Client: A leucine sits in the middle of this site, on a strand of the target, 5-hydroxyisourate hydrolase.

The target sequence is: MTQAATPPANPKTGKPARTHARTRAGTRASVTTHVLDTARGVPAEGLVIEVFRLGTDGTRQPLTHLVTNADGRTDAPVVPPEQMAAGSYELVFHAGAYLAAAGLIGEDGVPFLDAVPIRFGISDPARHHHVPLLLSPFGYSTYRGS

The starting minibinder is: GRLRLRLRFNGRTHVFTFEGKNPEVLRRLLEIFKNFVGSGESFAQLIEQVMALVQANPDLEFDLDWYPADDDDDDEYLFYEFQ

Predicted starting complex, target first:
Amino acid sequence: MTQAATPPANPKTGKPARTHARTRAGTRASVTTHVLDTARGVPAEGLVIEVFRLGTDGTRQPLTHLVTNADGRTDAPVVPPEQMAAGSYELVFHAGAYLAAAGLIGEDGVPFLDAVPIRFGISDPARHHHVPLLLSPFGYSTYRGS
Amino acid sequence: GRLRLRLRFNGRTHVFTFEGKNPEVLRRLLEIFKNFVGSGESFAQLIEQVMALVQANPDLEFDLDWYPADDDDDDEYLFYEFQ
Repeated sequence: MTQAATPPANPKTGKPARTHARTRAGTRASVTTHVLDTARGVPAEGLVIEVFRLGTDGTRQPLTHLVTNADGRTDAPVVPPEQMAAGSYELVFHAGAYLAAAGLIGEDGVPFLDAVPIRFGISDPARHHHVPLLLSPFGYSTYRGS
Repeated sequence: GRLRLRLRFNGRTHVFTFEGKNPEVLRRLLEIFKNFVGSGESFAQLIEQVMALVQANPDLEFDLDWYPADDDDDDEYLFYEFQ
């Protein structure tokens, strides 16, 4: 019986495509994200993400915050397997601070997109959920990834 | 059907995967990427066109991943597999 495996460090650095196919079997379900800076076509590094779980009354309970790494991902899942439960969650991406640091905000210094909230639901916590952000200075998209 | 595209842009390989039952939608996606390479369009414009089709086609599954290129060539190019 295989013990739970530690995820490999930096699965996106250095080695070519053969080693970066995502494995699916044996990985416990979590919520992951990644952020792509579509204005520059690069991962969004250094972007702060706050993670909340919502109560049935709509109040937000903070779970954690993370910062995207050089690959535009977080080093830990935004919701790790031991915290997976059915319910409502919200990721708040601090896009304005990222865009300002990247030099993508005009000299007037007021970002159009500032905090980008994405609220989503988990109905089956045994399933992996991927909630990414495709970000530009004046627009964003999300989608349900795998 | 399934369409997997590897787009080399700005020193990174972007891997777009689309899976859906309508082959005409997959063909339209492929044409968007073919028209992008060498066109001078911004990467943001590419993403806008792709997401418009994804949002208009609820049967279409989409995934995007990326990694650094492992060579020193910064040329833009596209490889694709259609199944």

How do they meet?

Consultant: Every structure and outcome here is a computed prediction, and real binding may differ. That leucine, target Leu36, lies against binder His14, Phe43 and Trp66. The binder's second helix covers target Thr38 and Leu134, while its third strand makes polar contacts with target His34, Asp71, Arg73 and Ser146.

Client: Does the F43Q+W66Y mutant show enhanced affinity over the starting design?

Consultant: No, predicted affinity is greatly diminished. Binder Phe43 rests on target Leu36, Thr38 and Gly41, while binder Trp66 spans His34, Val35, Leu36 and Pro43 and hydrogen-bonds to Asp71. With a polar amide and a smaller ring in their places, no reliable binding arrangement emerges. Lost nonpolar coverage is a plausible cause, though the two effects cannot be separated.

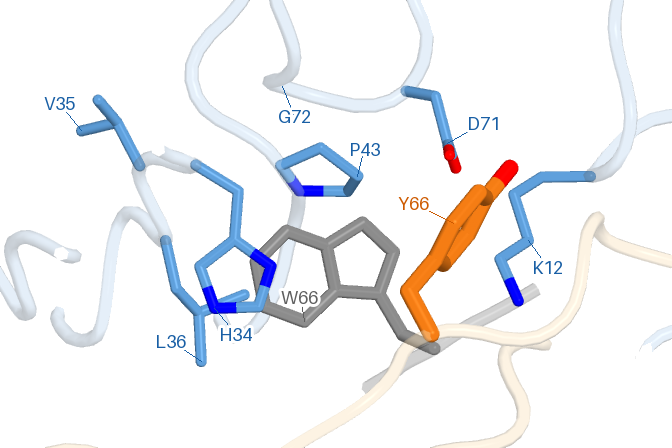
W66Y is laid onto the earlier pose, with the old side chain gray, the new one orange and target residues, including His34, Leu36 and Asp71, blue. Throughout, dashed lines are the polar contacts of just the one model drawn; the text goes by what most predictions agree on, which may be fewer bonds.

Client: Does P68K sacrifice binding strength?

Consultant: No, predicted strength is preserved. Neither proline nor lysine at this third-strand position keeps hold of the target. Binder Asp63 loses its hydrogen bond to target Ser146, apparently at little cost. The starting design remains the current lead.

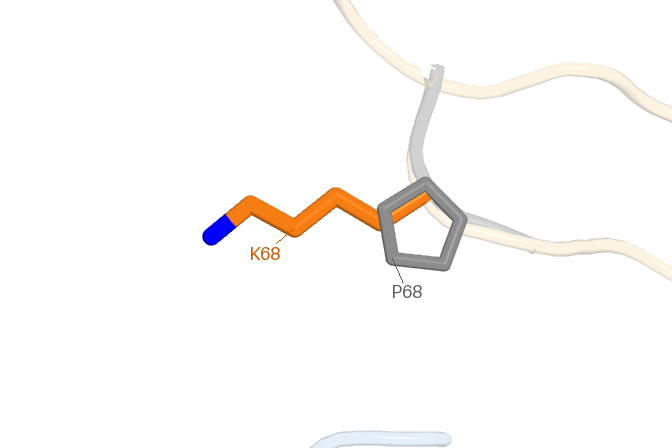
P68K is shown with the old binder laid onto the new pose and no target residue near enough to draw.

Client: Does Y67D+D70F undermine what the current lead does well?

Consultant: Yes, it severely undermines modelled binding. Neither position, in the third strand and following loop, has a lasting target contact before or after. Yet the binder moves, losing contacts from its Phe9, Met51 and Asp63 to target Gly41, Ser141 and Ser146, respectively. Its Leu64 and Phe79 gain contacts with target Leu36 and Ala5. The damage appears indirect.

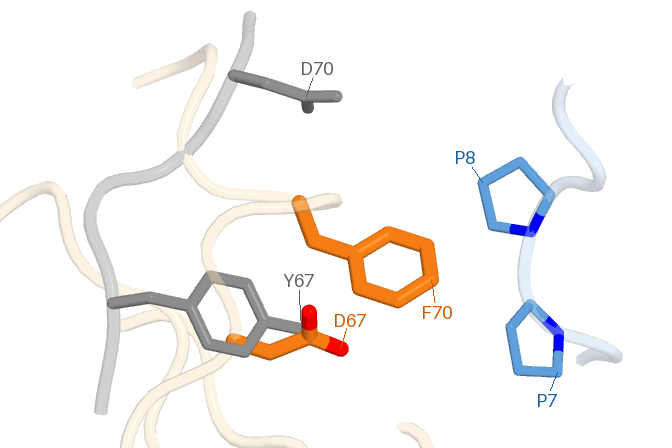
Y67D+D70F is shown near target Pro7 and Pro8, with the old binder laid onto the new pose.

Client: Is Q55L+P68N favourable or unfavourable for binding?

Consultant: Unfavourable, in the prediction. Binder Gln55, on the second helix, only brushes target Ser141, and neither new side chain settles against the target. The binder shifts, but these contacts offer no clear explanation.

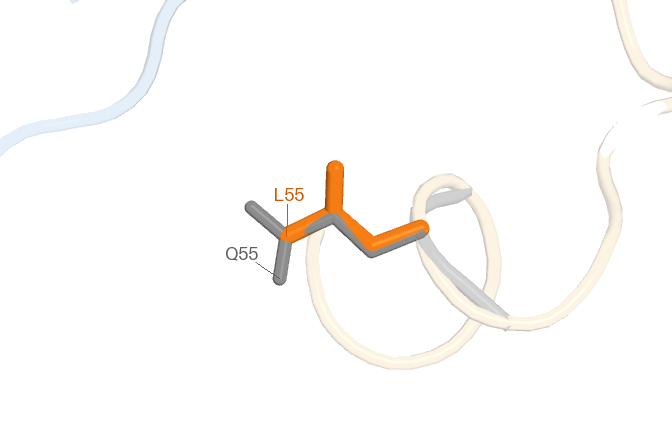
Q55L is shown with the old binder laid onto the new pose and no target residue within drawing range.

Client: If R12A+D65L were built, would it beat the current lead?

Consultant: Probably not; it is expected to fall far short. Binder Arg12 lies against target Pro43, whereas alanine meets Val42. Leucine removes binder Asp65's salt bridge to target Arg73, and in the shifted complex binder Trp66 loses packing and a hydrogen bond at target Asp71. Losing the charge pair may matter, but neither substitution is isolated.

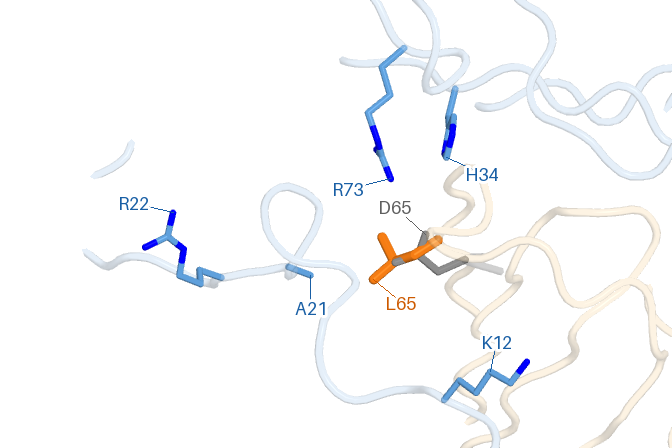
D65L is shown with nearby target residues, including His34 and Arg73.

Client: Does F9L enhance affinity?

Consultant: No, computed affinity is diminished. Binder Phe9, in the first strand, rests against target Gly41, and leucine loses that contact. Glycine leaves its backbone accessible, which may suit a flat ring. Binder Trp66 also loses packing against target Asp71, although binder Leu64 gains a backbone hydrogen bond to target Tyr143.

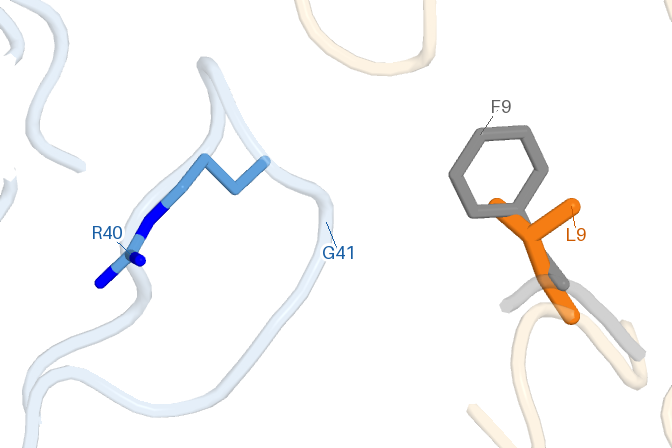
F9L is shown beside target Arg40 and Gly41.

Client: Does P68I cost any binding strength?

Consultant: Yes, predicted strength is sacrificed. Isoleucine, like proline, makes no persistent target contact. The bond from binder Asp63 to target Ser146 disappears, but that also happens with the neutral P68K, so the contacts leave this decline unexplained.

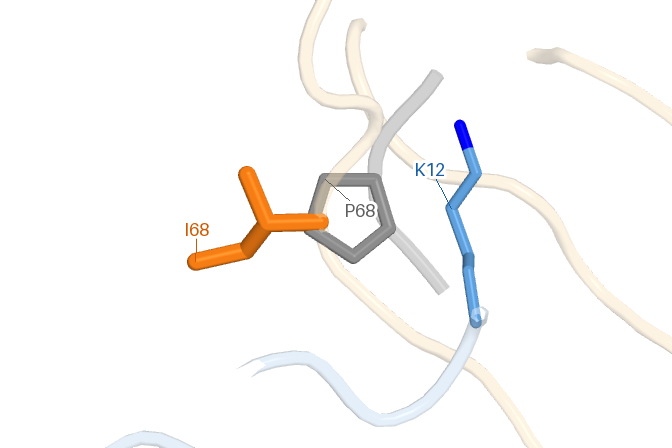
P68I is shown with target Lys12.

Client: Does W66R undermine the current lead's hold on the target?

Consultant: Yes, it is predicted to undermine it badly. Tryptophan's broad ring covers the target patch around His34, Leu36 and Pro43, and with arginine the binder finds no convincing placement. Arginine could in principle pair with target Asp71, so the result suggests that charge cannot replace the ring's shape and nonpolar surface.

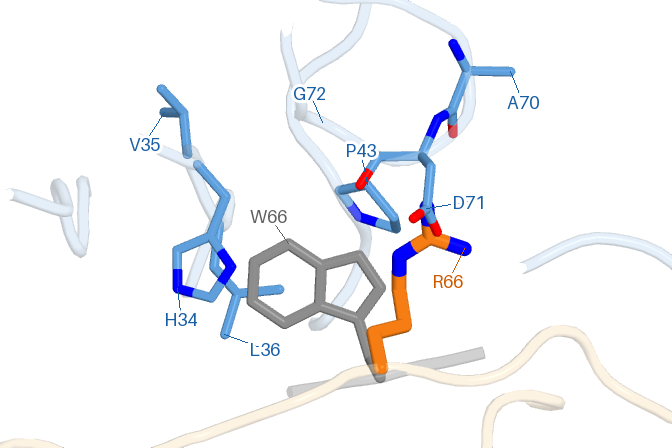
W66R is laid onto the earlier pose, among target residues including His34, Leu36, Pro43 and Asp71.

Client: Would you call A44Q+D63L favourable or unfavourable?

Consultant: Unfavourable for modelled binding. On the second helix, binder Gln44 keeps alanine's backbone hydrogen bond and packing with target Thr38, and adds packing and a hydrogen bond with Ser136. Binder Leu63 gives up aspartate's bond to target Ser146 and only grazes His130 and Tyr143, while binder Leu64 gains a backbone bond to that tyrosine. A poorly buried Leu63 might outweigh the gains, but this pair alone cannot show that.

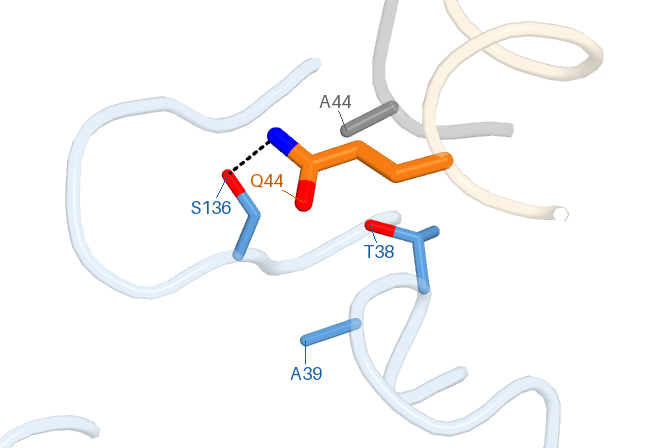
A44Q is shown with target Thr38, Ala39 and Ser136.

Client: Assuming F9Y+H14F were built, would it outdo the current lead?

Consultant: Most likely, yes; predicted binding improves. Binder Tyr9 keeps a ring against target Gly41. In the second strand, binder Phe14 loses histidine's hydrogen bond to the Gly41 backbone but stays on target Leu36 as the binder resettles. A less polar ring may suit that leucine, though neither substitution can take sole credit. This mutant becomes the current lead, and both substitutions carry forward.

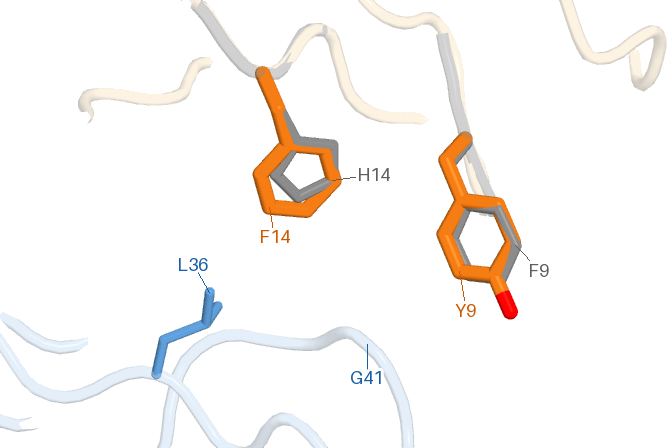
F9Y+H14F is shown against target Leu36 and Gly41, with the old binder laid onto the new pose.

Client: Does D65I+F82V show enhanced affinity over that new lead?

Consultant: No, expected affinity is diminished. Binder Ile65 cannot form the salt bridge to target Arg73 and merely skims Lys15. In the fourth strand, valine loses binder Phe82's faint contact with target Thr2. The binder moves, and its Trp66 loses a hydrogen bond to target Asp71. Both mutants that remove Asp65 fare worse, which points to the salt bridge, although each carries another substitution.

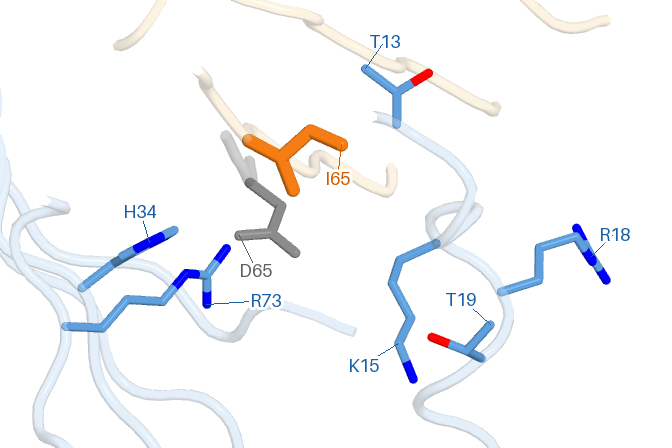
D65I is shown among target residues including Lys15, His34 and Arg73.

Client: Does L64A sacrifice strength?

Consultant: Yes, a great deal of predicted strength is lost. Binder Leu64, in the third strand, lightly touches target His34, Leu36, Leu134 and Tyr143. Alanine reaches neither leucine, the binder shifts, and its Trp66 again loses a bond to target Asp71. Despite its light contacts, Leu64 probably fills space that supports the interface or the binder's own fold.

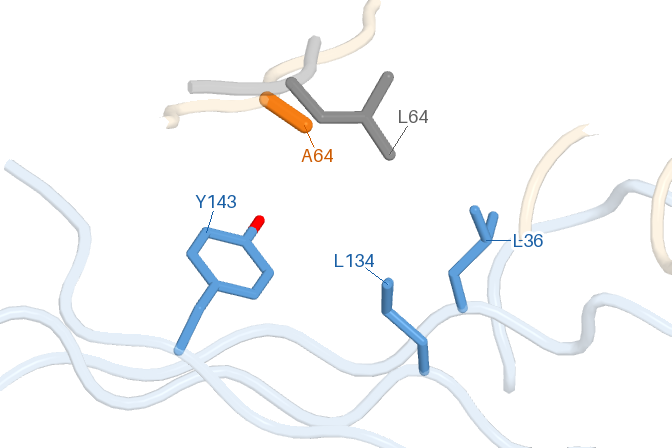
L64A is shown facing target Leu36, Leu134 and Tyr143.

Client: Does F79I undermine what the current lead achieves?

Consultant: No, it keeps pace in the prediction. Binder Phe79, in the fourth strand, leans on target Pro7, and isoleucine lets go as the binder shifts. That contact with the target's N-terminal stretch seems dispensable. The current lead keeps Phe79.

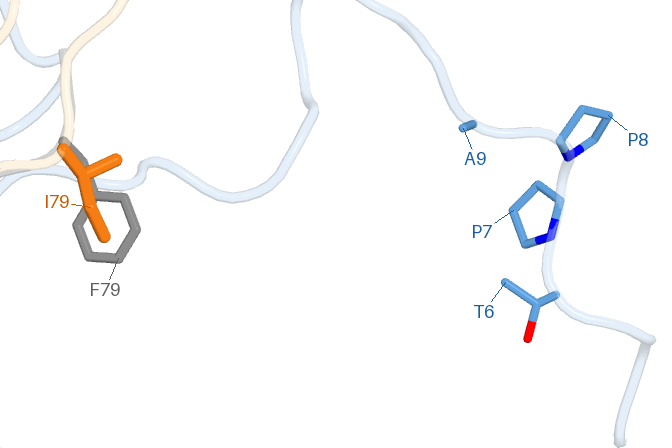
F79I is shown near target Thr6, Pro7, Pro8 and Ala9.

Client: Is F14L+L64F favourable or unfavourable?

Consultant: Strongly unfavourable, as modelled. Binder Leu14 loses the ring's contact with target Leu36 and just brushes Gly41. Binder Phe64 presses against target His34, Leu36 and Leu134, with a backbone hydrogen bond to His34. However, the binder repositions: its Arg12 slides from target Pro43 to Val42, and its Asp63 and Trp66 lose bonds to target Ser146 and Asp71. Crowding at position 64, the missing ring at 14, or both could be responsible.

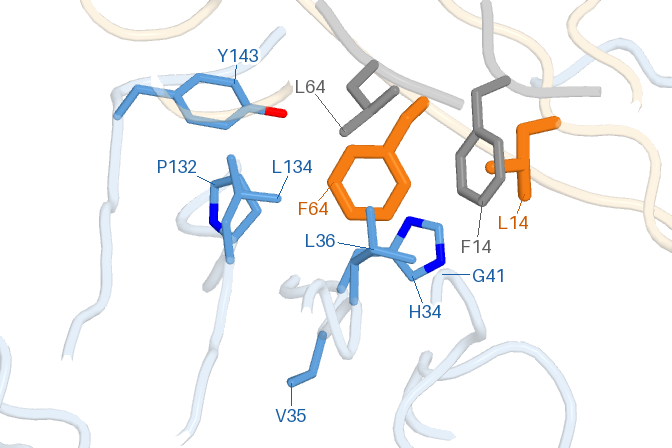
F14L+L64F is shown with target residues including His34, Leu36, Gly41 and Leu134.

Client: If A44D were made, would it beat the current lead?

Consultant: Probably not; they are predicted to be even. Binder Asp44 keeps alanine's packing and backbone bond with target Thr38 and adds another hydrogen bond to it as the binder shifts. The cost of drawing a charged group out of water may cancel that gain. The substitution is not kept.

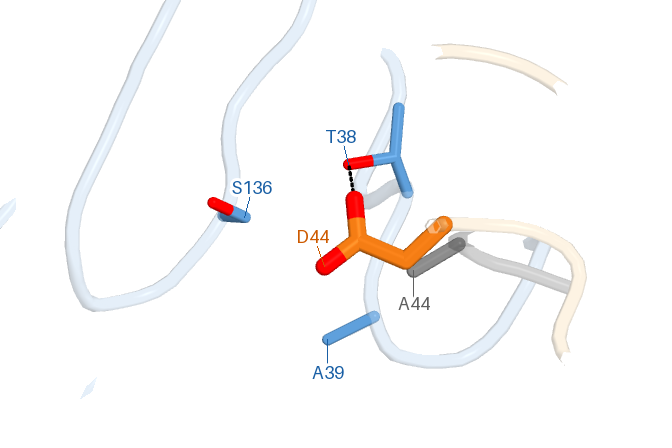
A44D is shown beside target Thr38, Ala39 and Ser136.

Client: Does A44Q alone enhance affinity over the current lead?

Consultant: Yes, predicted affinity is enhanced, and the substitution is kept. The binder adjusts its position, and its Gln44 retains the backbone bond and packing with target Thr38 while also lying against Ser136. Longer than alanine or aspartate, and uncharged, glutamine may extend the interface at little cost. This casts suspicion on D63L in the earlier pair, although that mutant also lacks F9Y+H14F.

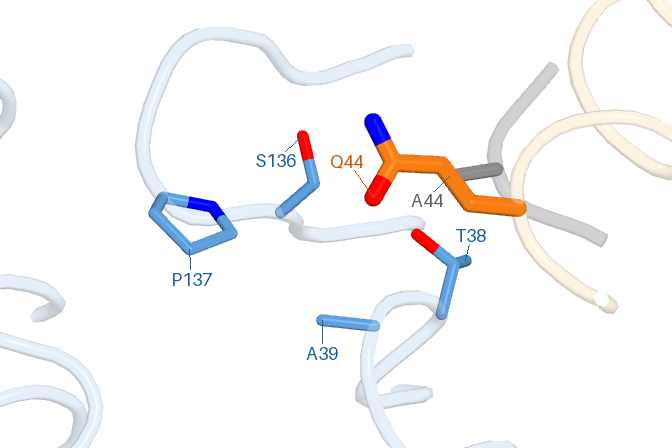
A44Q is shown with target Thr38, Ala39, Ser136 and Pro137.

Client: Which design is best overall?

Consultant: The one carrying F9Y+H14F+A44Q, which is predicted to bind far better than the start and has a confidently modelled interface.

Its sequence is: GRLRLRLRYNGRTFVFTFEGKNPEVLRRLLEIFKNFVGSGESFQQLIEQVMALVQANPDLEFDLDWYPADDDDDDEYLFYEFQ

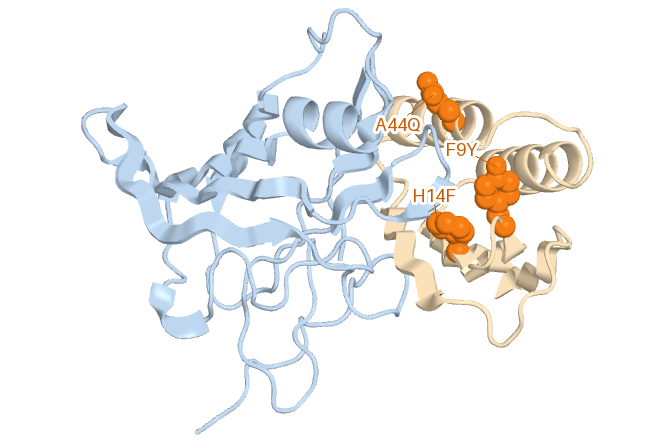
The whole final complex is shown with the target pale blue, the binder pale orange and the side chains of F9Y+H14F+A44Q as orange spheres.

Client: What does this target want from a binder?

Consultant: The predictions favour aromatic cover around target Leu36, supplied by binder Phe14, Phe43 and Trp66. The evidence is clearest for the tryptophan, which also hydrogen-bonds to the backbone of target Asp71. They favour leucine at binder position 64, glutamine at 44 to span target Thr38 and Ser136, and probably aspartate at 65 to pair with target Arg73. A ring at binder position 9 also seems preferred, although Tyr9 is not a main contact in the final complex.

Binder Ile47, Met51 and Phe62 add nonpolar cover across target Thr38, Leu134 and Tyr143, and binder Asn10 bonds to the backbone of target Arg40 and Gly41, but no mutant tests those positions.

The predictions argue against replacing binder Trp66, shrinking Leu64 or, less certainly, exchanging Asp63 or Asp65 for nonpolar side chains. Positions with little target contact also need care, since substitutions there can still weaken predicted binding.